# A minibinder on the helical face of FlaF

The binder covers a mostly helical surface of the flagellar protein FlaF from Breoghania. Leucine, valine and methionine side chains make much of this surface hydrophobic, with polar and charged residues among and around them.

Target sequence: MYNQATAAYQKMSQTGVNPRDLEATLLMKAAGKLQNVVDHWDEVSRSELSEQLTYNRRLWTFLLAAVSEADNPLPEAIKLNITNLGVFIMNRTLEVMYKPDPQRLLSLISINRNIAEGLRGRG

Starting binder, 67 residues: ESPTALLRRALSRAGRIMEASRSESPERRARIISRVQRALVRLLRVKEGGLSEEEKIRIVEDVLREL

The binder's second helix supplies most contacts, running from a salt bridge between R29 and target E76, past target T83, L64 and V87, to target R57. Its first helix lies against target T83, N84, M90 and L94. Every target residue discussed is numbered 57 or higher, and every binder residue lower.

All structures and binding outcomes here come from computation, and none has been measured. Each trial mutates the incumbent, the best design so far, and is compared with it.

## Trial 1: K to I at position 47

With isoleucine at 47, computed binding goes down. K47 rests against target R57, but the variant cannot be placed reliably, so its contacts offer no explanation. The starting design remains the incumbent.

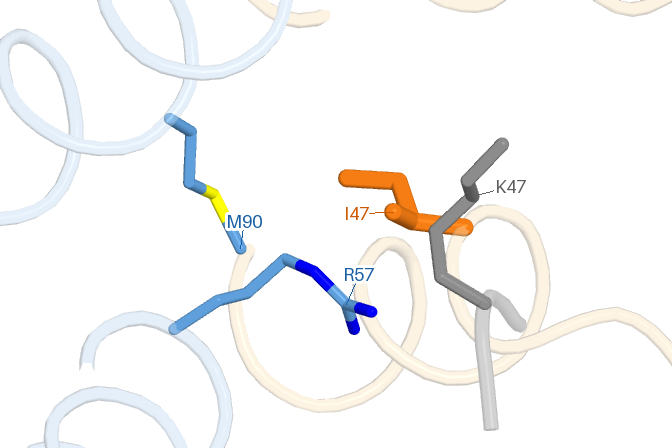
K to I at position 47 near target R57 and M90, with the old side chain gray, the new one orange and target residues blue. Dashes in these pictures mark polar contacts in a single prediction; only those that persist from model to model count as bonds in the text.

## Trial 2: M to L at position 18

Leucine at 18 brings a predicted gain and is carried forward. It keeps methionine's contacts with target T83 and N84 and adds L80. Elsewhere, binder I33 reaches target E76, and K47 reaches M90. The branched, less flexible side chain may fit this patch more snugly.

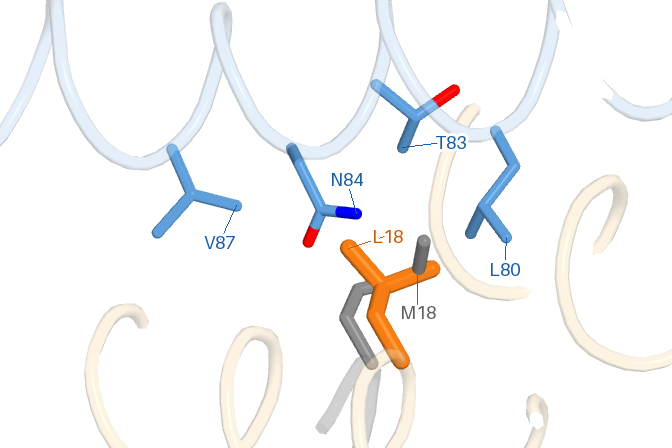
M to L at position 18, with target L80, T83, N84 and V87.

## Trial 3: L to H at position 11 and L to E at position 40

Histidine at 11 and glutamate at 40 cause a large predicted loss. In the incumbent, L11 covers target M90 and N91, while L40 meets L64 and V87. The variant has no dependable pose. Burying polar groups against these largely hydrophobic partners is probably costly, though neither mutation is tested alone. Both leucines stay.

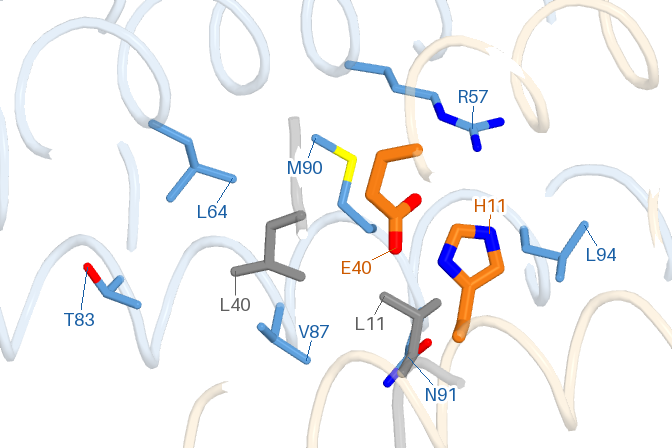
L to H at position 11 and L to E at position 40, with target residues including L64, V87, M90 and N91.

## Trial 4: S to R at position 34 and Q to L at position 37

Computed binding rises sharply with arginine at 34 and leucine at 37, and both enter the incumbent. S34 has no stable contact, whereas R34 grazes target S68. L37 gives up glutamine's hydrogen bond to target T83, keeps the packing against V67, S68 and T83, and adds L64. Binder I33 also gains target K79, and L40 gains G86. Better hydrophobic packing is a plausible cause, but the credit belongs to the pair.

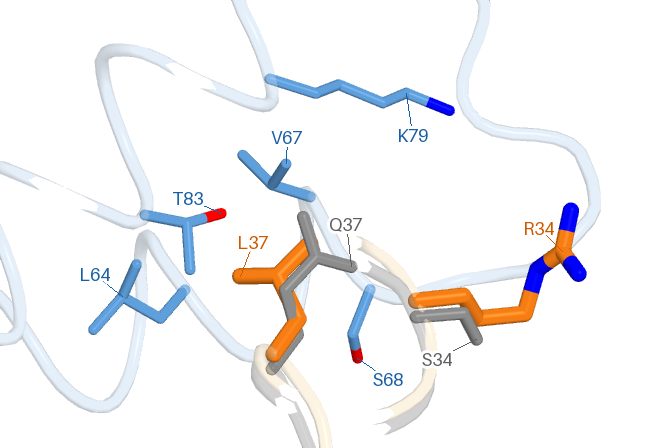
S to R at position 34 and Q to L at position 37, with target L64, V67, S68, K79 and T83.

## Trial 5: L to D at position 44

Aspartate at 44 gives a large predicted loss and is dropped. It forms a salt bridge with target R57 and a hydrogen bond to T61, but loses leucine's M90 contact and backbone hydrogen bond to R57. Binder K47 also leaves M90, although L40 gains it. In this setting, the new polar bonds apparently fail to repay the disturbed packing.

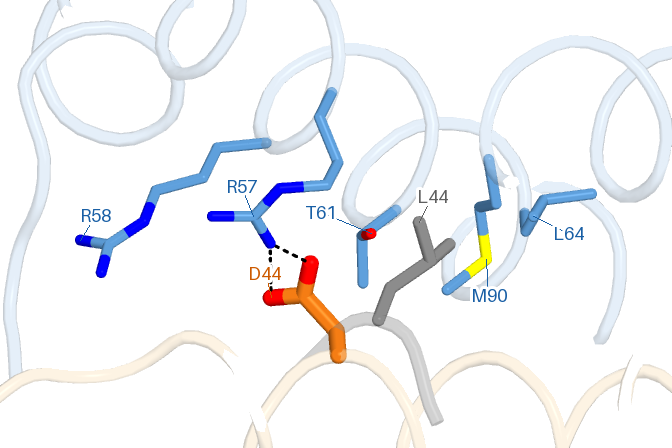
L to D at position 44, with target R57, R58, T61, L64 and M90.

## Trial 6: V to A at position 46

Alanine at 46 leaves computed binding about level. Neither side chain has a lasting contact with FlaF, which probably explains the indifference. V46 stays.

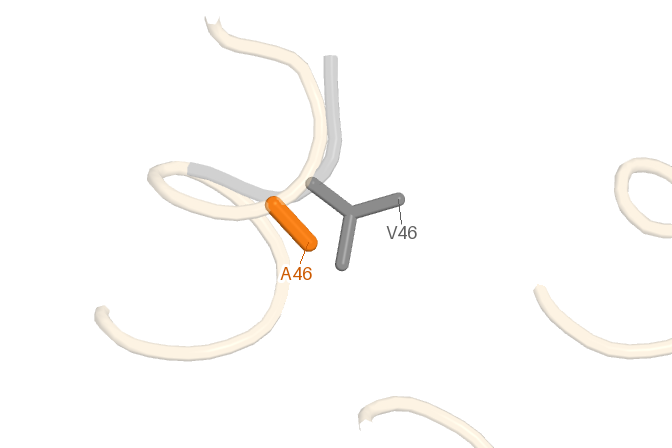
V to A at position 46, with no target residue close enough to draw.

## Trial 7: L to F at position 40

Phenylalanine at 40 sends computed binding far down, so leucine remains. L40 fits against target L64, G86 and V87, where a rigid ring may be too bulky. The variant's pose is too uncertain to confirm this.

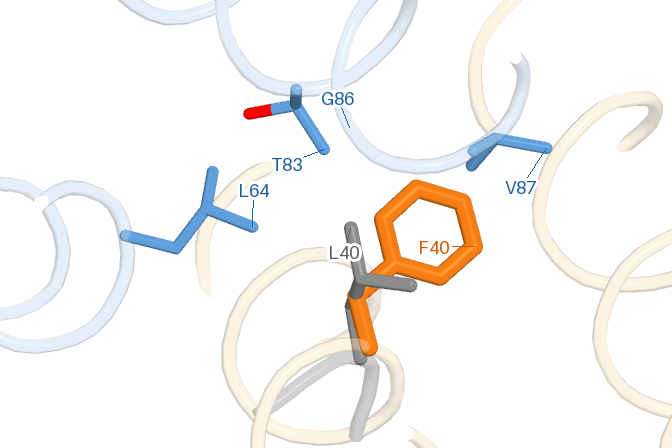
L to F at position 40, laid onto the incumbent's pose, with target L64, T83, G86 and V87.

## Trial 8: R to M at position 22

Methionine at 22 produces a large predicted loss, and arginine is retained. R22 only brushes target L80 and N84, and the variant has no reliable placement. Such light contacts do not explain so large an effect.

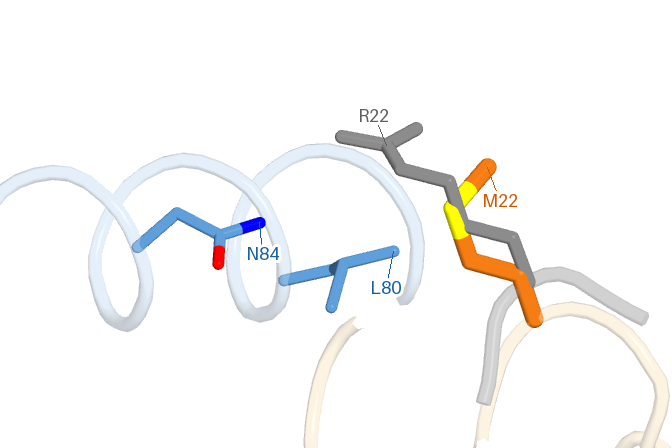
R to M at position 22, with target L80 and N84.

## Trial 9: L to A at position 37

With alanine at 37, computed binding goes up, making a new incumbent. Of leucine's target partners, L64, V67, S68 and T83, alanine keeps only S68. However, binder R34 now settles against S68 and A70, and R38 against S68. A smaller side chain may let its neighbors approach more closely.

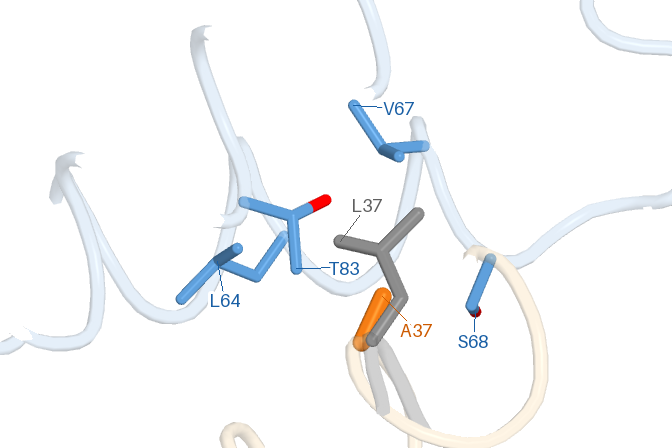
L to A at position 37, with target L64, V67, S68 and T83.

## Trial 10: L to N at position 44 and K to F at position 47

Asparagine at 44 with phenylalanine at 47 yields a predicted gain, and both are kept. N44 retains leucine's packing against target R57, T61 and M90 while hydrogen bonding to R57 and T61. F47 extends beyond lysine's partners, R57 and M90, to T93 and L94. The pair seems to match a surface that turns from polar to hydrophobic, though their contributions cannot be separated.

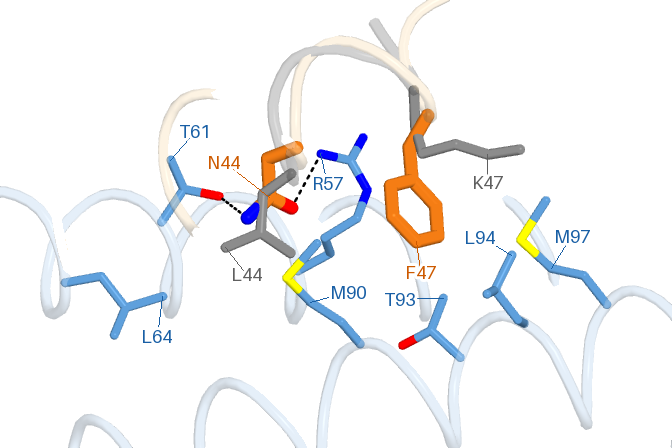
L to N at position 44 and K to F at position 47, with target residues including R57, T61, M90, T93 and L94.

## Trial 11: L to V at position 43

Valine at 43 makes little difference to computed binding. Both side chains merely skim target M90, and binder N44's lost packing against R57 and M90 carries no evident cost. L43 stays.

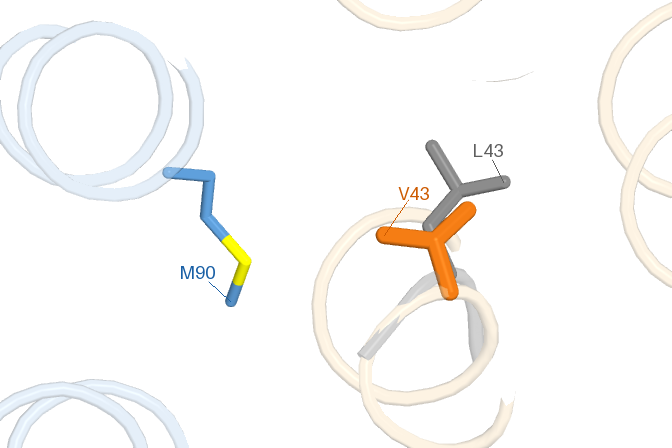
L to V at position 43, beside target M90.

## Trial 12: R to P at position 29

Proline at 29 lowers computed binding and is discarded. Arginine's salt bridge to target E76 disappears, as does binder I33's contact with E76, and proline makes no steady contact of its own. The missing charge pair is a likely cause, and proline may also disturb the helix.

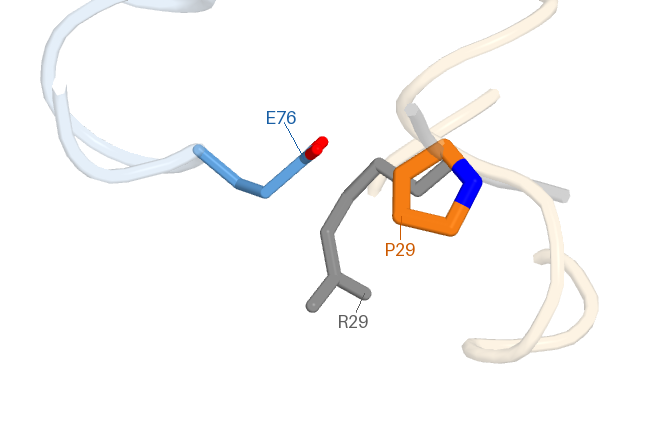
R to P at position 29, beside target E76.

## Trial 13: G to A at position 15 and N to D at position 44

Alanine at 15 and aspartate at 44 leave computed binding essentially unchanged, so neither is adopted. Position 15 grazes target V87 either way. D44 makes a salt bridge with R57 and keeps the T61 hydrogen bond, but loses packing against R57 and M90. The contrast with trial 5 suggests that context matters: perhaps F47 now covers M90 well enough to compensate.

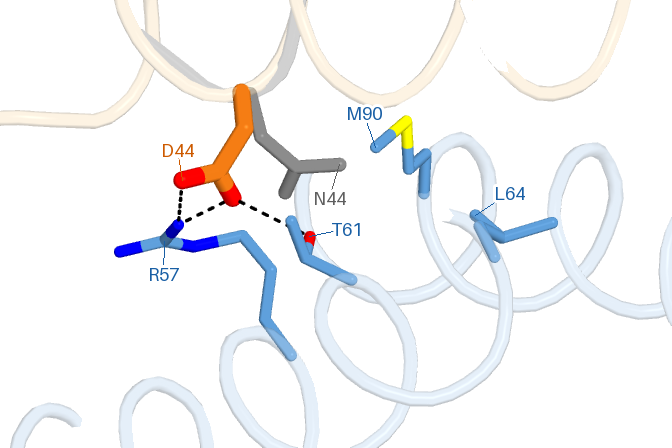
N to D at position 44, with target R57, T61, L64 and M90.

## Trial 14: R to L at position 8

Computed binding holds steady with leucine at 8. Both residues lean on target L94, suggesting that this contact needs no charge. The incumbent keeps R8.

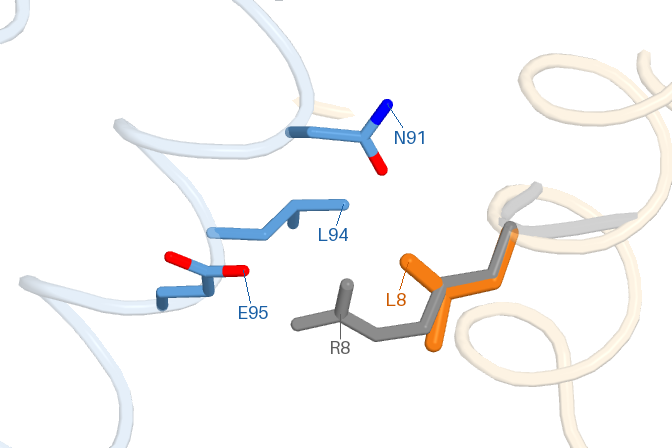
R to L at position 8, with target N91, L94 and E95.

## Trial 15: A to R at position 37 and F to Y at position 47

Arginine at 37 and tyrosine at 47 bring a predicted loss, and neither is kept. Both preserve the old contacts, while R37 adds target T83 and a hydrogen bond to S68, and Y47 bonds to the M90 backbone. Yet binder R8 loses target L94, and I33 loses E76 and K79. The added bulk may shift the binder at a cost that outweighs the new bonds.

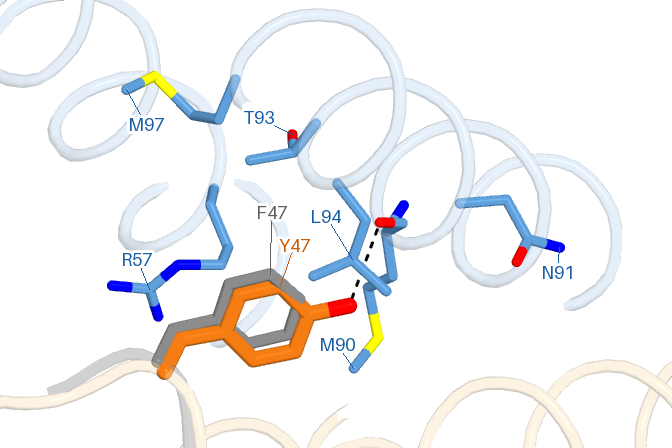
F to Y at position 47, with target residues including R57, M90, T93 and L94.

## Trial 16: L to I at position 51

Isoleucine at 51 is predicted to be neutral. This loop position makes no persistent target contact with either side chain, and leucine stays.

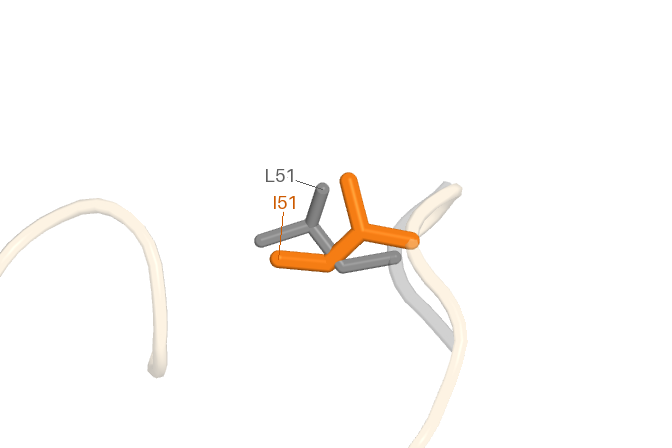
L to I at position 51, with no target residue near enough to show.

## Trial 17: V to T at position 36 and F to I at position 47

With threonine at 36 and isoleucine at 47, computed binding scarcely moves, and the incumbent stands. T36 meets target T83 as the similarly shaped valine does. I47 keeps R57, M90 and L94 but loses T93. Since isoleucine fares poorly in trial 1, its effect probably depends on the surrounding residues.

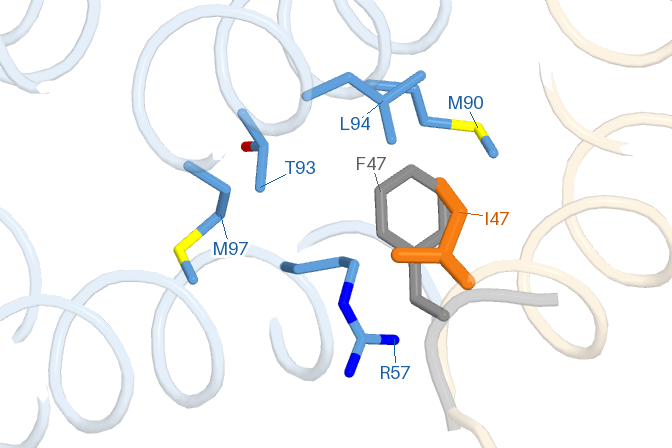
F to I at position 47, with target R57, M90, T93, L94 and M97.

## Trial 18: L to F at positions 7 and 11

Phenylalanines at 7 and 11 take computed binding down. The rings reach only the leucines' existing target partners, L94 for position 7 and M90 and N91 for position 11. Meanwhile, binder R8, I33 and L40 lose L94, E76 and M90 respectively, perhaps because the rings wedge the surfaces apart. Both leucines remain.

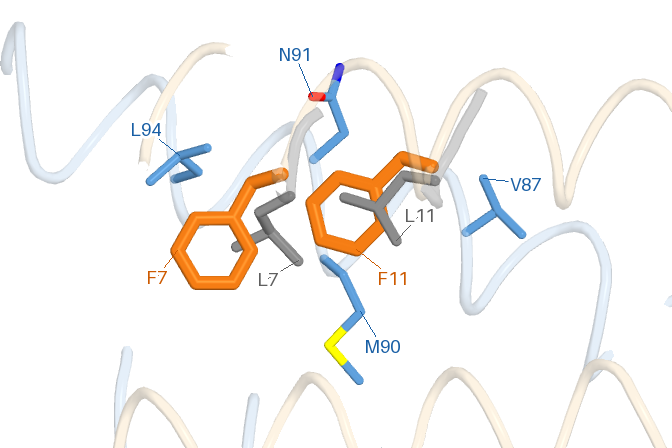
L to F at positions 7 and 11, with target V87, M90, N91 and L94.

## Trial 19: L to Y at position 40

Tyrosine at 40 results in a predicted loss and is set aside. It keeps leucine's partners and adds target W60 and T61, but binder I33 loses E76 and F47 loses T93. As with phenylalanine, the ring may be too large to sit here comfortably.

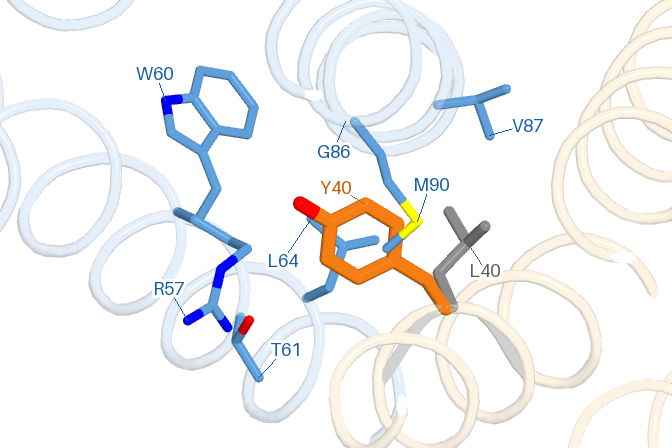
L to Y at position 40, with target residues including W60, T61, L64, V87 and M90.

## What FlaF wants from a binder

The best design is the incumbent from trial 10, a large predicted gain over the start. It carries M to L at position 18, S to R at 34, Q to A at 37, L to N at 44 and K to F at 47.

Final sequence: ESPTALLRRALSRAGRILEASRSESPERRARIIRRVARALVRLNRVFEGGLSEEEKIRIVEDVLREL

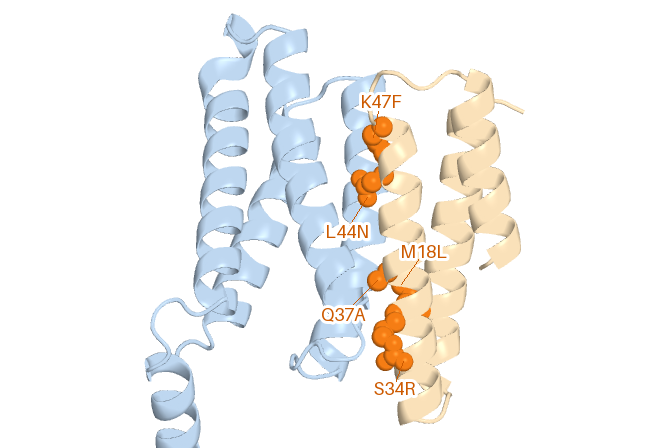
The final complex, with the target pale blue, the binder pale orange and side chains that differ from the start as orange spheres.

The predictions favor a hydrophobic center of moderate bulk: L40 against target L64, G86, V87 and M90, supported by leucines at 7, 11 and 18. They prefer a small residue at 37, with R34 and R38 nearby on target S68. At one end, they favor polar N44 beside target R57 and T61, paired with hydrophobic F47 over M90 and L94. At the other, they favor keeping R29 opposite target E76 and, for less clear reasons, R22.

Positions 8, 43, 46 and 51 tolerate the mutations tried. The predictions discourage aromatic rings at 40 or at 7 and 11 together, polar replacements at 11 and 40 together, and proline at 29. They also suggest that a new hydrogen bond or salt bridge is worth little if it costs packing elsewhere.